# Side-chain swaps in a minibinder against an Azospirillum DUF2383 protein

The target is a DUF2383 domain-containing protein from Azospirillum, possibly a single domain of it.

Target sequence: MTADDTSGGDGAVRQQMARSTRAEAVELVIAAYDSLSEQRRITFHIAQAQDFTVLAELILKDPKARRRPTQLGHAAMVQDSARYHMERALGLAQDEITVLRELFRSTLDQLAQAQIAVGFYSRHAHQLEVLLREQTEVDVRDAMGRA

Starting binder sequence: DDDDFDDKDLLEDFIEWLEDLENGDGKTGSSKEAIEFLARIIDKDESDDDLQIIILLKELINFIRLLRQDNADNPELAEKLFRFIKESFPSLAS

Predicted complex (target, then binder):
Amino acid sequence: MTADDTSGGDGAVRQQMARSTRAEAVELVIAAYDSLSEQRRITFHIAQAQDFTVLAELILKDPKARRRPTQLGHAAMVQDSARYHMERALGLAQDEITVLRELFRSTLDQLAQAQIAVGFYSRHAHQLEVLLREQTEVDVRDAMGRA
Amino acid sequence: DDDDFDDKDLLEDFIEWLEDLENGDGKTGSSKEAIEFLARIIDKDESDDDLQIIILLKELINFIRLLRQDNADNPELAEKLFRFIKESFPSLAS
């Protein structure tokens, strides 16, 4: 029995406390989740999935629980929560991989453009070297004509 | 043998775990006490609404662990989470 030492009206009082506590808990969950980096959000979801899996196993290992439909329902809801967190962790991890793939592709494009520029300037420098050599040959020929 | 566990002893173990998490350096890599406490509450509760509150409390507990893991990225938020948990279970506060 989880009832307080106060009796009478426990259902109504518990229901009022549950609604108020849930609203405040949701606000705190949102604030805490928003304060986490993406890596910590993934870690949170993995931890939740692991903990709810263990919780469901504990409920189902109790022989009395397996004979009570409400306890089987509780275990199923806890398993659904574990699955939700596994799916959230996977989704966030896949989003991060997508971001990293786009950064990698952008970096490769920048490298390719840099390689093209190096090739252009190398050819231009070579052309200038050839022109300088040709001008030197003209200067030598010109000097020999004076001789 | 684990069926005759006193609920007062389980609550005291859970409170000690919370205080260790609040005050210590968080050498509690295990959530065992919190999970066992929640399992006992679920075993004694016949209402699905209470189950959803218990699930939300487990979320808050893991947030506290994460916020404390790097020695206070957000100590004021962690304190709010501890206070909320203690106030949500008046027997925890006493």

Every structure and every shift in binding described here is a computed prediction, unchecked by experiment.

## Candidate 1: Asp49→Glu, Ile55→Met and Asn74→His

What happens when the binder takes Asp49→Glu and Ile55→Met in helix 3, plus Asn74→His in the following loop?

Result: Predicted affinity is higher, and this candidate becomes the incumbent, the design to beat. Met55 keeps isoleucine's contact with the target's Phe52 and also reaches Val78, as suits a longer, flexible nonpolar chain. His74 rests against the target's Ser35, which asparagine only grazed. Position 49 makes no lasting contact either way. Since the swaps arrive together, none can claim the gain alone.

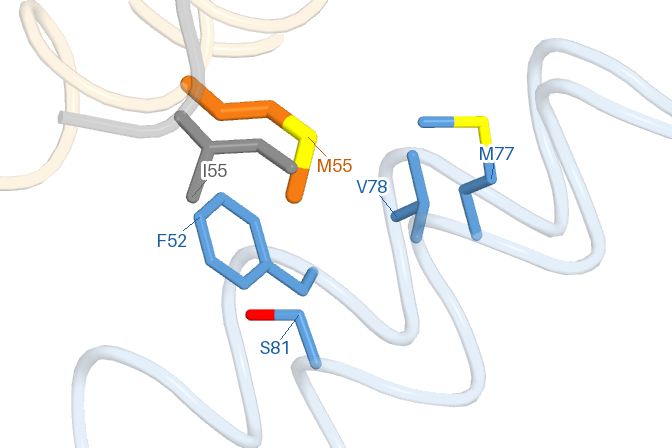
Ile55→Met beside the target's Phe52 and Val78, with the old side chain gray, the new one orange and target residues blue. Here and below, any dashes link polar atoms that lie close in one sampled model; the text follows the consensus of the predictions, so the two can differ.

## Candidate 2: Asp43→Arg, Glu59→Leu and Leu81→Lys

How does the binder fare with Asp43→Arg in helix 2, Glu59→Leu in helix 3 and Leu81→Lys in helix 4?

Result: Predicted affinity is far lower, and no reliable bound arrangement emerges. In the incumbent, Asp43 sits near the target's similarly charged Asp62, Glu59 lies against its Val29, Phe44 and Gln48, and Leu81 covers its Leu28. Putting a charge against Leu28 or removing a polar group beside Gln48 could be costly, but the causes cannot be separated.

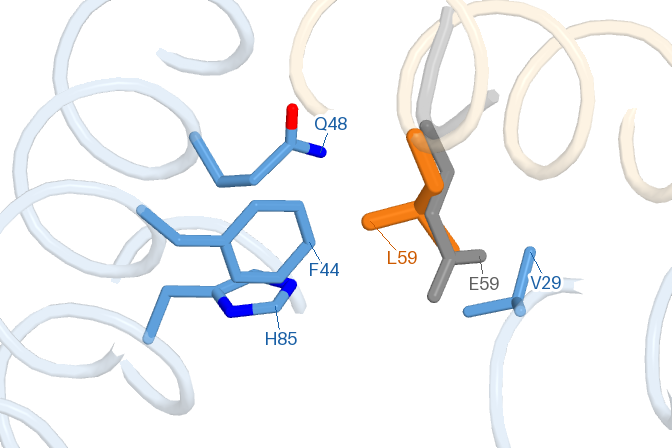
Glu59→Leu with the target's Val29, Phe44, Gln48 and His85.

## Candidate 3: Lys80→Phe

What does an aromatic ring do at position 80, in the binder's helix 4?

Result: The swap is computed to be unfavorable. Lys80 touches the target's Leu28, while phenylalanine spreads across Thr21, Glu24 and Ala25 as well. Other contacts shift: some form, but the binder's Glu59, Leu66 and His74 lose the target's Gln48, Leu36 and Ser35, respectively. The ring may gain its patch by disturbing the fit elsewhere.

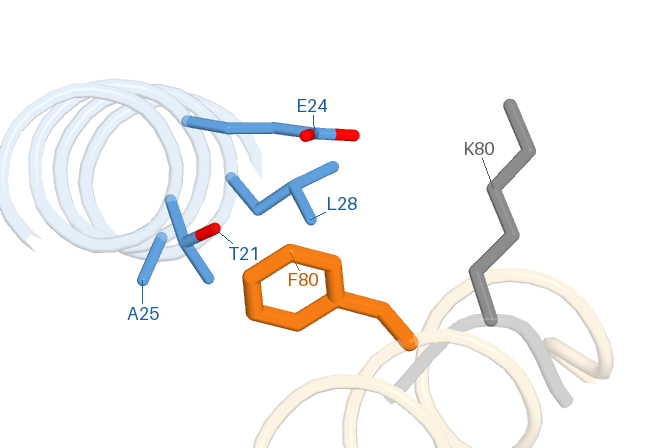
Lys80→Phe near the target's Thr21, Glu24, Ala25 and Leu28, with the old binder superimposed on the new pose.

## Candidate 4: Gln69→Glu

Does a negative charge at position 69 of the binder's helix 3 matter?

Result: Predicted affinity is essentially unchanged, so the incumbent stays. Gln69 has no persistent partner here, and glutamate merely brushes the target's Arg40 without forming a salt bridge. A few contacts appear elsewhere, including with the target's Met17, to no net benefit.

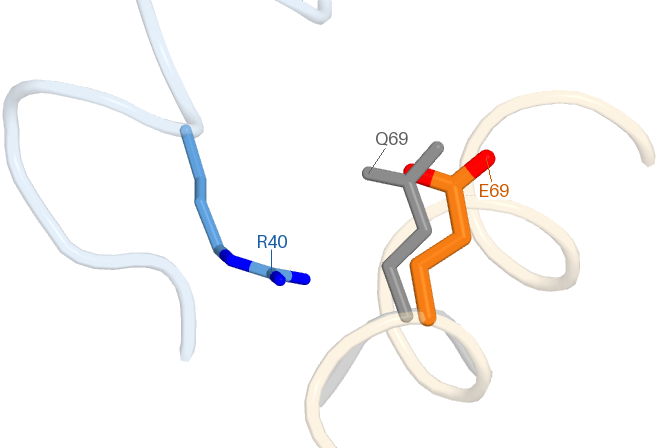
Gln69→Glu and the target's Arg40.

## Candidate 5: Leu56→Tyr

How does tyrosine compare with leucine at position 56, in the binder's helix 3?

Result: The candidate's predicted affinity is lower. Leu56 sits against the target's small Ala25, whereas tyrosine gives up that contact and lies on Arg22 and Val26. The spot over Ala25 probably suits a compact nonpolar group better than a long ring with a polar tip.

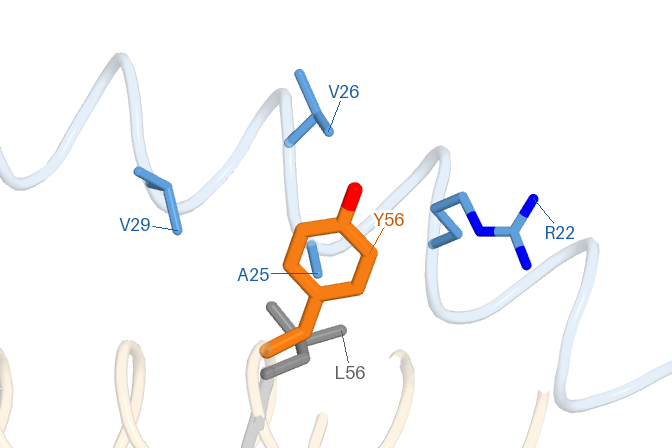
Leu56→Tyr among the target's Arg22, Ala25, Val26 and Val29.

## Candidate 6: Phe84→Met

What follows from trading the ring at position 84, in the binder's helix 4, for methionine?

Result: This trade is computed to be unfavorable. Phe84 covers the target's Thr21, Glu24, Ala25 and Leu28, and methionine keeps all but Thr21. A broad, rigid ring seems to cover this stretch of helix better than a slender chain.

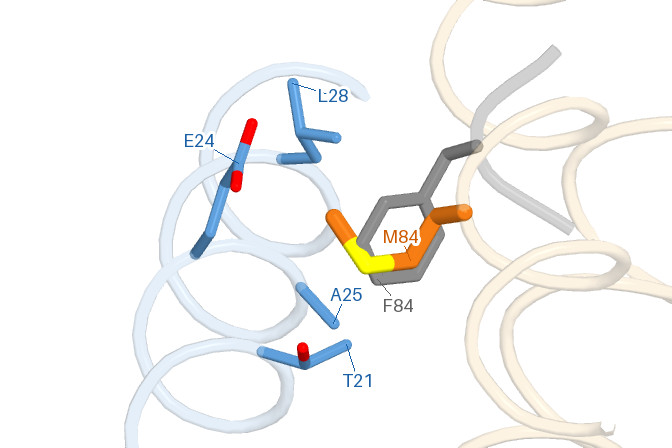
Phe84→Met against the target's Thr21, Glu24, Ala25 and Leu28.

## Candidate 7: Asp43→Lys

What does reversing the charge at position 43, in the binder's helix 2, do by itself?

Result: The reversal is computed to be favorable, and Lys43 joins the incumbent. Aspartate held a negative charge near the target's Asp62. Lysine forms a salt bridge with that residue and leans on Ile59, while the binder's Glu46 picks up the target's Thr70. Relieving repulsion is a likely reason for the gain. It also suggests that positive charge at this position was not what undid candidate 2, although arginine is not tested alone.

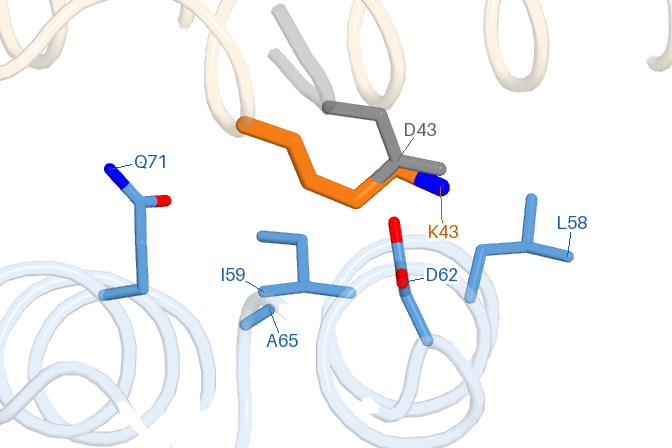
Asp43→Lys near the target's Ile59 and Asp62.

## Candidate 8: Glu59→Asn, Leu66→Val and Leu67→Tyr

How do Glu59→Asn, Leu66→Val and Leu67→Tyr play out together along the binder's helix 3?

Result: Together they give lower predicted affinity. Asn59 hydrogen-bonds to the target's Gln48 and keeps Phe44, but loses Val29. Val66 stays by the target's Arg40 and Phe44, yet gives up leucine's contacts with Leu36 and Thr43 and its backbone hydrogen bond to Arg40. Tyr67 engages a patch that leucine only skimmed, touching the target's Leu36 and hydrogen-bonding to Ser35 and the Ala32 backbone. The shorter side chains may lose more than tyrosine adds, though no swap is isolated.

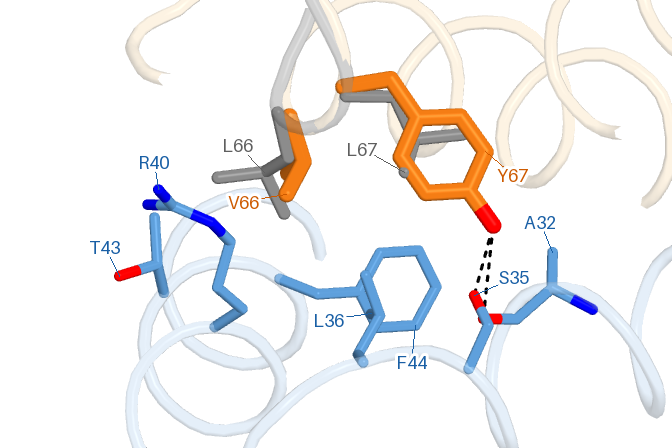
Leu66→Val and Leu67→Tyr with the target's Ala32, Ser35, Leu36, Arg40, Thr43 and Phe44.

## Candidate 9: Ile35→Ala

What is the effect of alanine at position 35, in the binder's helix 2?

Result: Predicted affinity falls below the incumbent's. Isoleucine nestles against the target's Asp51, Val54 and Leu55, which alanine's methyl group scarcely reaches. Lost nonpolar packing is the likely cost, and a new contact between the binder's Leu51 and the target's Val78 does not make up for it.

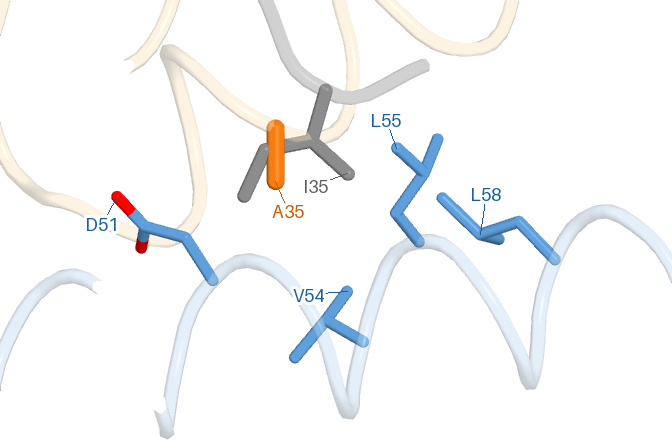
Ile35→Ala facing the target's Asp51, Val54, Leu55 and Leu58.

## Candidate 10: Phe63→Met

How does methionine compare with phenylalanine at position 63, in the binder's helix 3?

Result: The swap is computed to be about neutral and is not kept. Phe63 sits among the target's Val29, Ala32, Tyr33, Leu36 and Phe44. Methionine retains all but Val29, and the binder's Glu59 slips off the target's Gln48. This hydrophobic pocket appears to accept a flexible occupant.

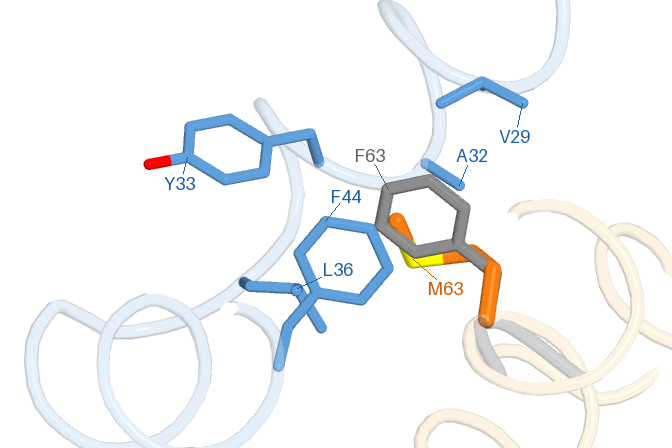
Phe63→Met among the target's Val29, Ala32, Tyr33, Leu36 and Phe44.

## Candidate 11: Asp2→Ile, Asn71→Gly and Phe84→Met

What happens when the binder combines Asp2→Ile in helix 1, Asn71→Gly in a loop and Phe84→Met?

Result: The combination is computed to be unfavorable. Positions 2 and 71 have no stable target contact before or after. Met84 touches the target's Thr21, Glu24 and Ala25 but loses Leu28, and the binder's Lys43 loses its salt bridge to the target's Asp62. Phe84→Met is the leading suspect given candidate 6, although the other swaps could affect the binder's fold.

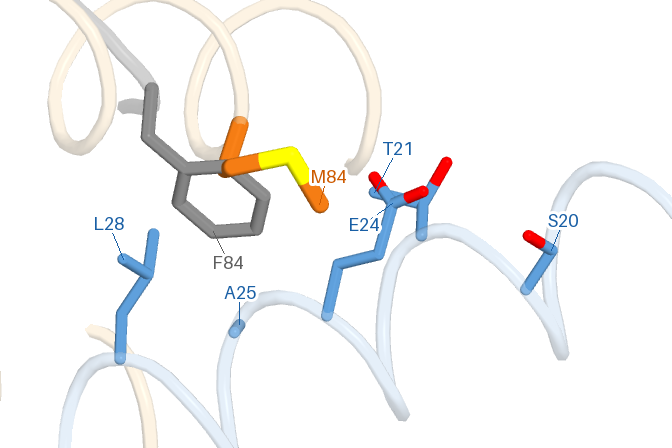
Phe84→Met near the target's Thr21, Glu24, Ala25 and Leu28.

## Candidate 12: Asn62→Lys

What does lysine do in place of asparagine at position 62, in the binder's helix 3?

Result: Predicted affinity is higher, making this the new incumbent. Asn62 touches the target's Phe44 and hydrogen-bonds to Gln48 and Asp51. Lysine lays its chain along Phe44, Ala47 and Gln48 and forms a salt bridge with Asp51. Amid other shifts, the binder's Lys58 gains a hydrogen bond to the target's Gln48. A nonpolar stem with a positive tip plausibly matches this surface, where hydrophobic residues border an acid.

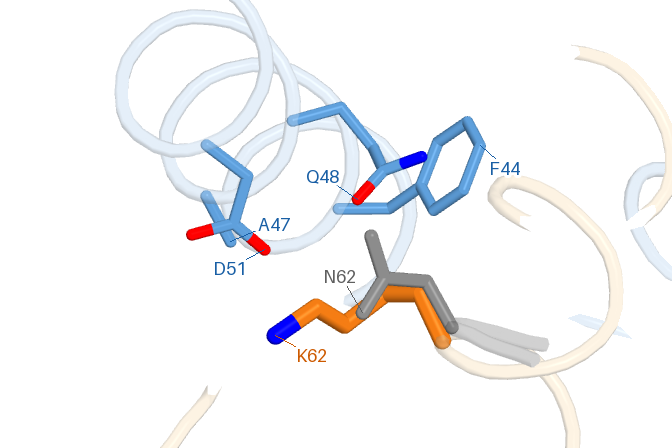
Asn62→Lys alongside the target's Phe44, Ala47, Gln48 and Asp51.

## Candidate 13: Phe63→Leu

How does leucine fare at the binder's position 63?

Result: Predicted affinity holds about level, and Phe63 stays. Leucine meets the same target residues, Val29, Ala32, Tyr33, Leu36 and Phe44, while the binder's Leu67 settles onto the target's Ala32, Ser35 and Leu36. Taken with the methionine result, this suggests that the pocket needs nonpolar bulk more than aromaticity.

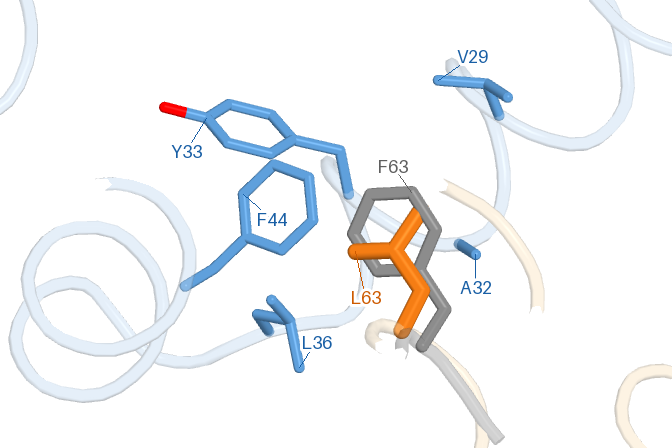
Phe63→Leu surrounded by the target's Val29, Ala32, Tyr33, Leu36 and Phe44.

## Candidate 14: Met55→Ala

What comes of shortening the binder's Met55 to alanine?

Result: The swap is computed to be strongly unfavorable, leaving no dependable model of the complex. Met55 spans the target's Phe52 and Val78, and alanine is probably too short to fill that space. This marks the position as important, without showing that methionine caused the gain in candidate 1.

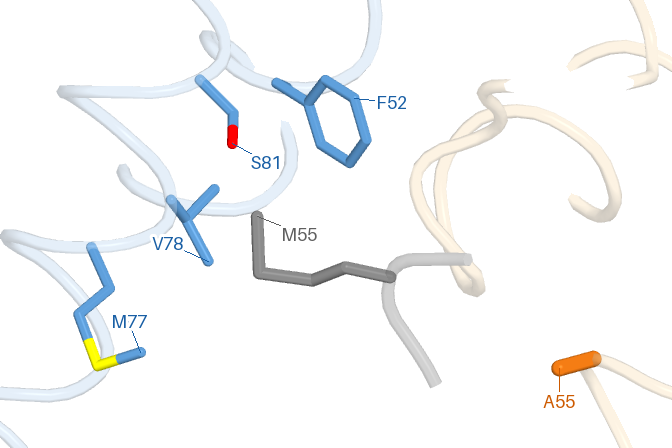
Met55→Ala near the target's Phe52 and Val78, with the variant superimposed on the earlier design's pose.

## Candidate 15: Leu56→Gln

How does the interface respond to glutamine at the binder's position 56?

Result: Predicted affinity is much lower, and the binder cannot be placed with confidence. Leu56 now rests on the target's Ala25 and Val26, whose side chains offer an amide no hydrogen bonds. Glutamine is near leucine in size, so polarity is the likely problem. The smaller loss with the more hydrophobic tyrosine fits that reading.

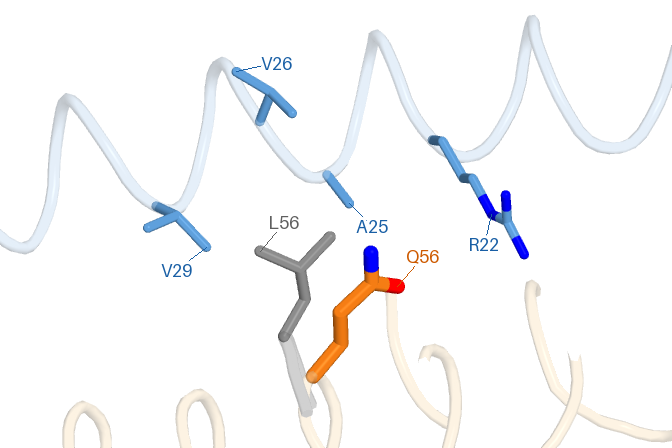
Leu56→Gln with the target's Arg22, Ala25, Val26 and Val29.

## Candidate 16: Lys43→Pro, Glu46→Asp and Lys58→Leu

What do Lys43→Pro in helix 2, Glu46→Asp in the next loop and Lys58→Leu in helix 3 do to the binder?

Result: This set is computed to be unfavorable. Pro43 loses contact with the target's Asp62 and may distort helix 2, whose Ala39 and Ile42 also lose target contacts. Asp46 keeps the salt bridge to the target's Arg68, exchanging Thr70 for a hydrogen bond to Gln71. Leu58 hardly meets the target, forfeiting lysine's salt bridge to Asp51, hydrogen bond to Gln48 and packing on Phe52. Losing either lysine could explain the drop.

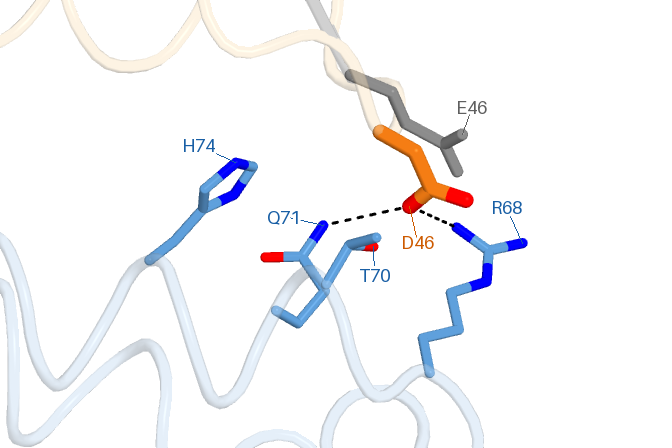
Glu46→Asp near the target's Arg68, Thr70, Gln71 and His74.

## Candidate 17: Leu60→Glu

What is the effect of glutamate at position 60, in the binder's helix 3?

Result: Predicted affinity drops sharply, with no credible bound pose. Leu60 lies against the target's Ala25, Leu28 and Val29. A carboxylate there would probably have to shed its water with no charged partner in return.

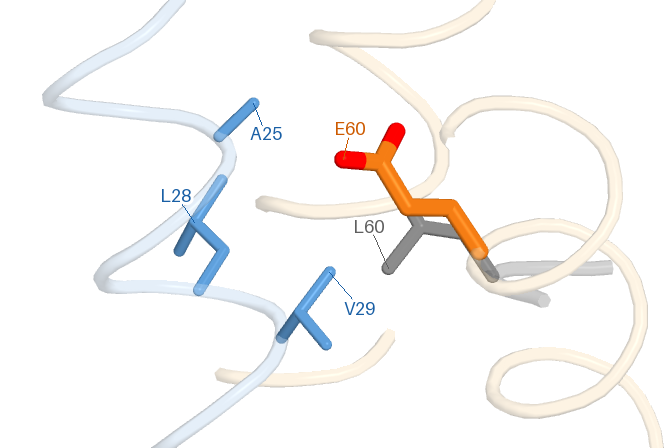
Leu60→Glu facing the target's Ala25, Leu28 and Val29.

## The final design

The best design is candidate 12, which carries Asp43→Lys, Asp49→Glu, Ile55→Met, Asn62→Lys and Asn74→His. Its predicted affinity is far higher than the starting binder's, and its interface is modelled with confidence.

Final binder sequence: DDDDFDDKDLLEDFIEWLEDLENGDGKTGSSKEAIEFLARIIKKDESDEDLQIIMLLKELIKFIRLLRQDNADHPELAEKLFRFIKESFPSLAS

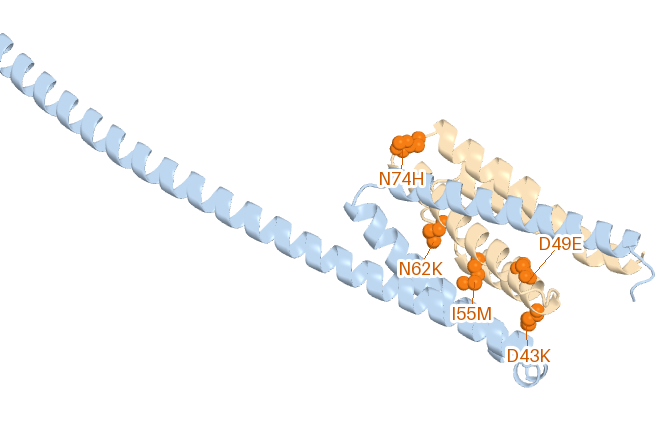
The final complex, with the target pale blue, the binder pale orange and side chains that differ from the start as orange spheres.

## What this target wants from a binder

The predictions favor a hydrophobic core on the binder's helix 3: a sizeable side chain such as Met55 against the target's Phe52 and Val78, and leucines at 56 and 60 over its Ala25 to Val29 stretch. Binder position 63 accepts phenylalanine, leucine or methionine. On the flanking helices, the binder's Ile35 fares better than alanine, and its Phe84 better than methionine.

Around that core, the predictions favor lysines facing the target's acids: binder Lys62, alongside Lys58, at Asp51, and binder Lys43 near Asp62. That last salt bridge is absent from the final model, so avoiding like charges may matter more than the pairing itself.

They disfavor polar or charged groups at binder positions 56 and 60, alanine at 35 or 55, and the aromatic rings tried at 56 and 80, where reaching new target residues comes with lower predicted affinity.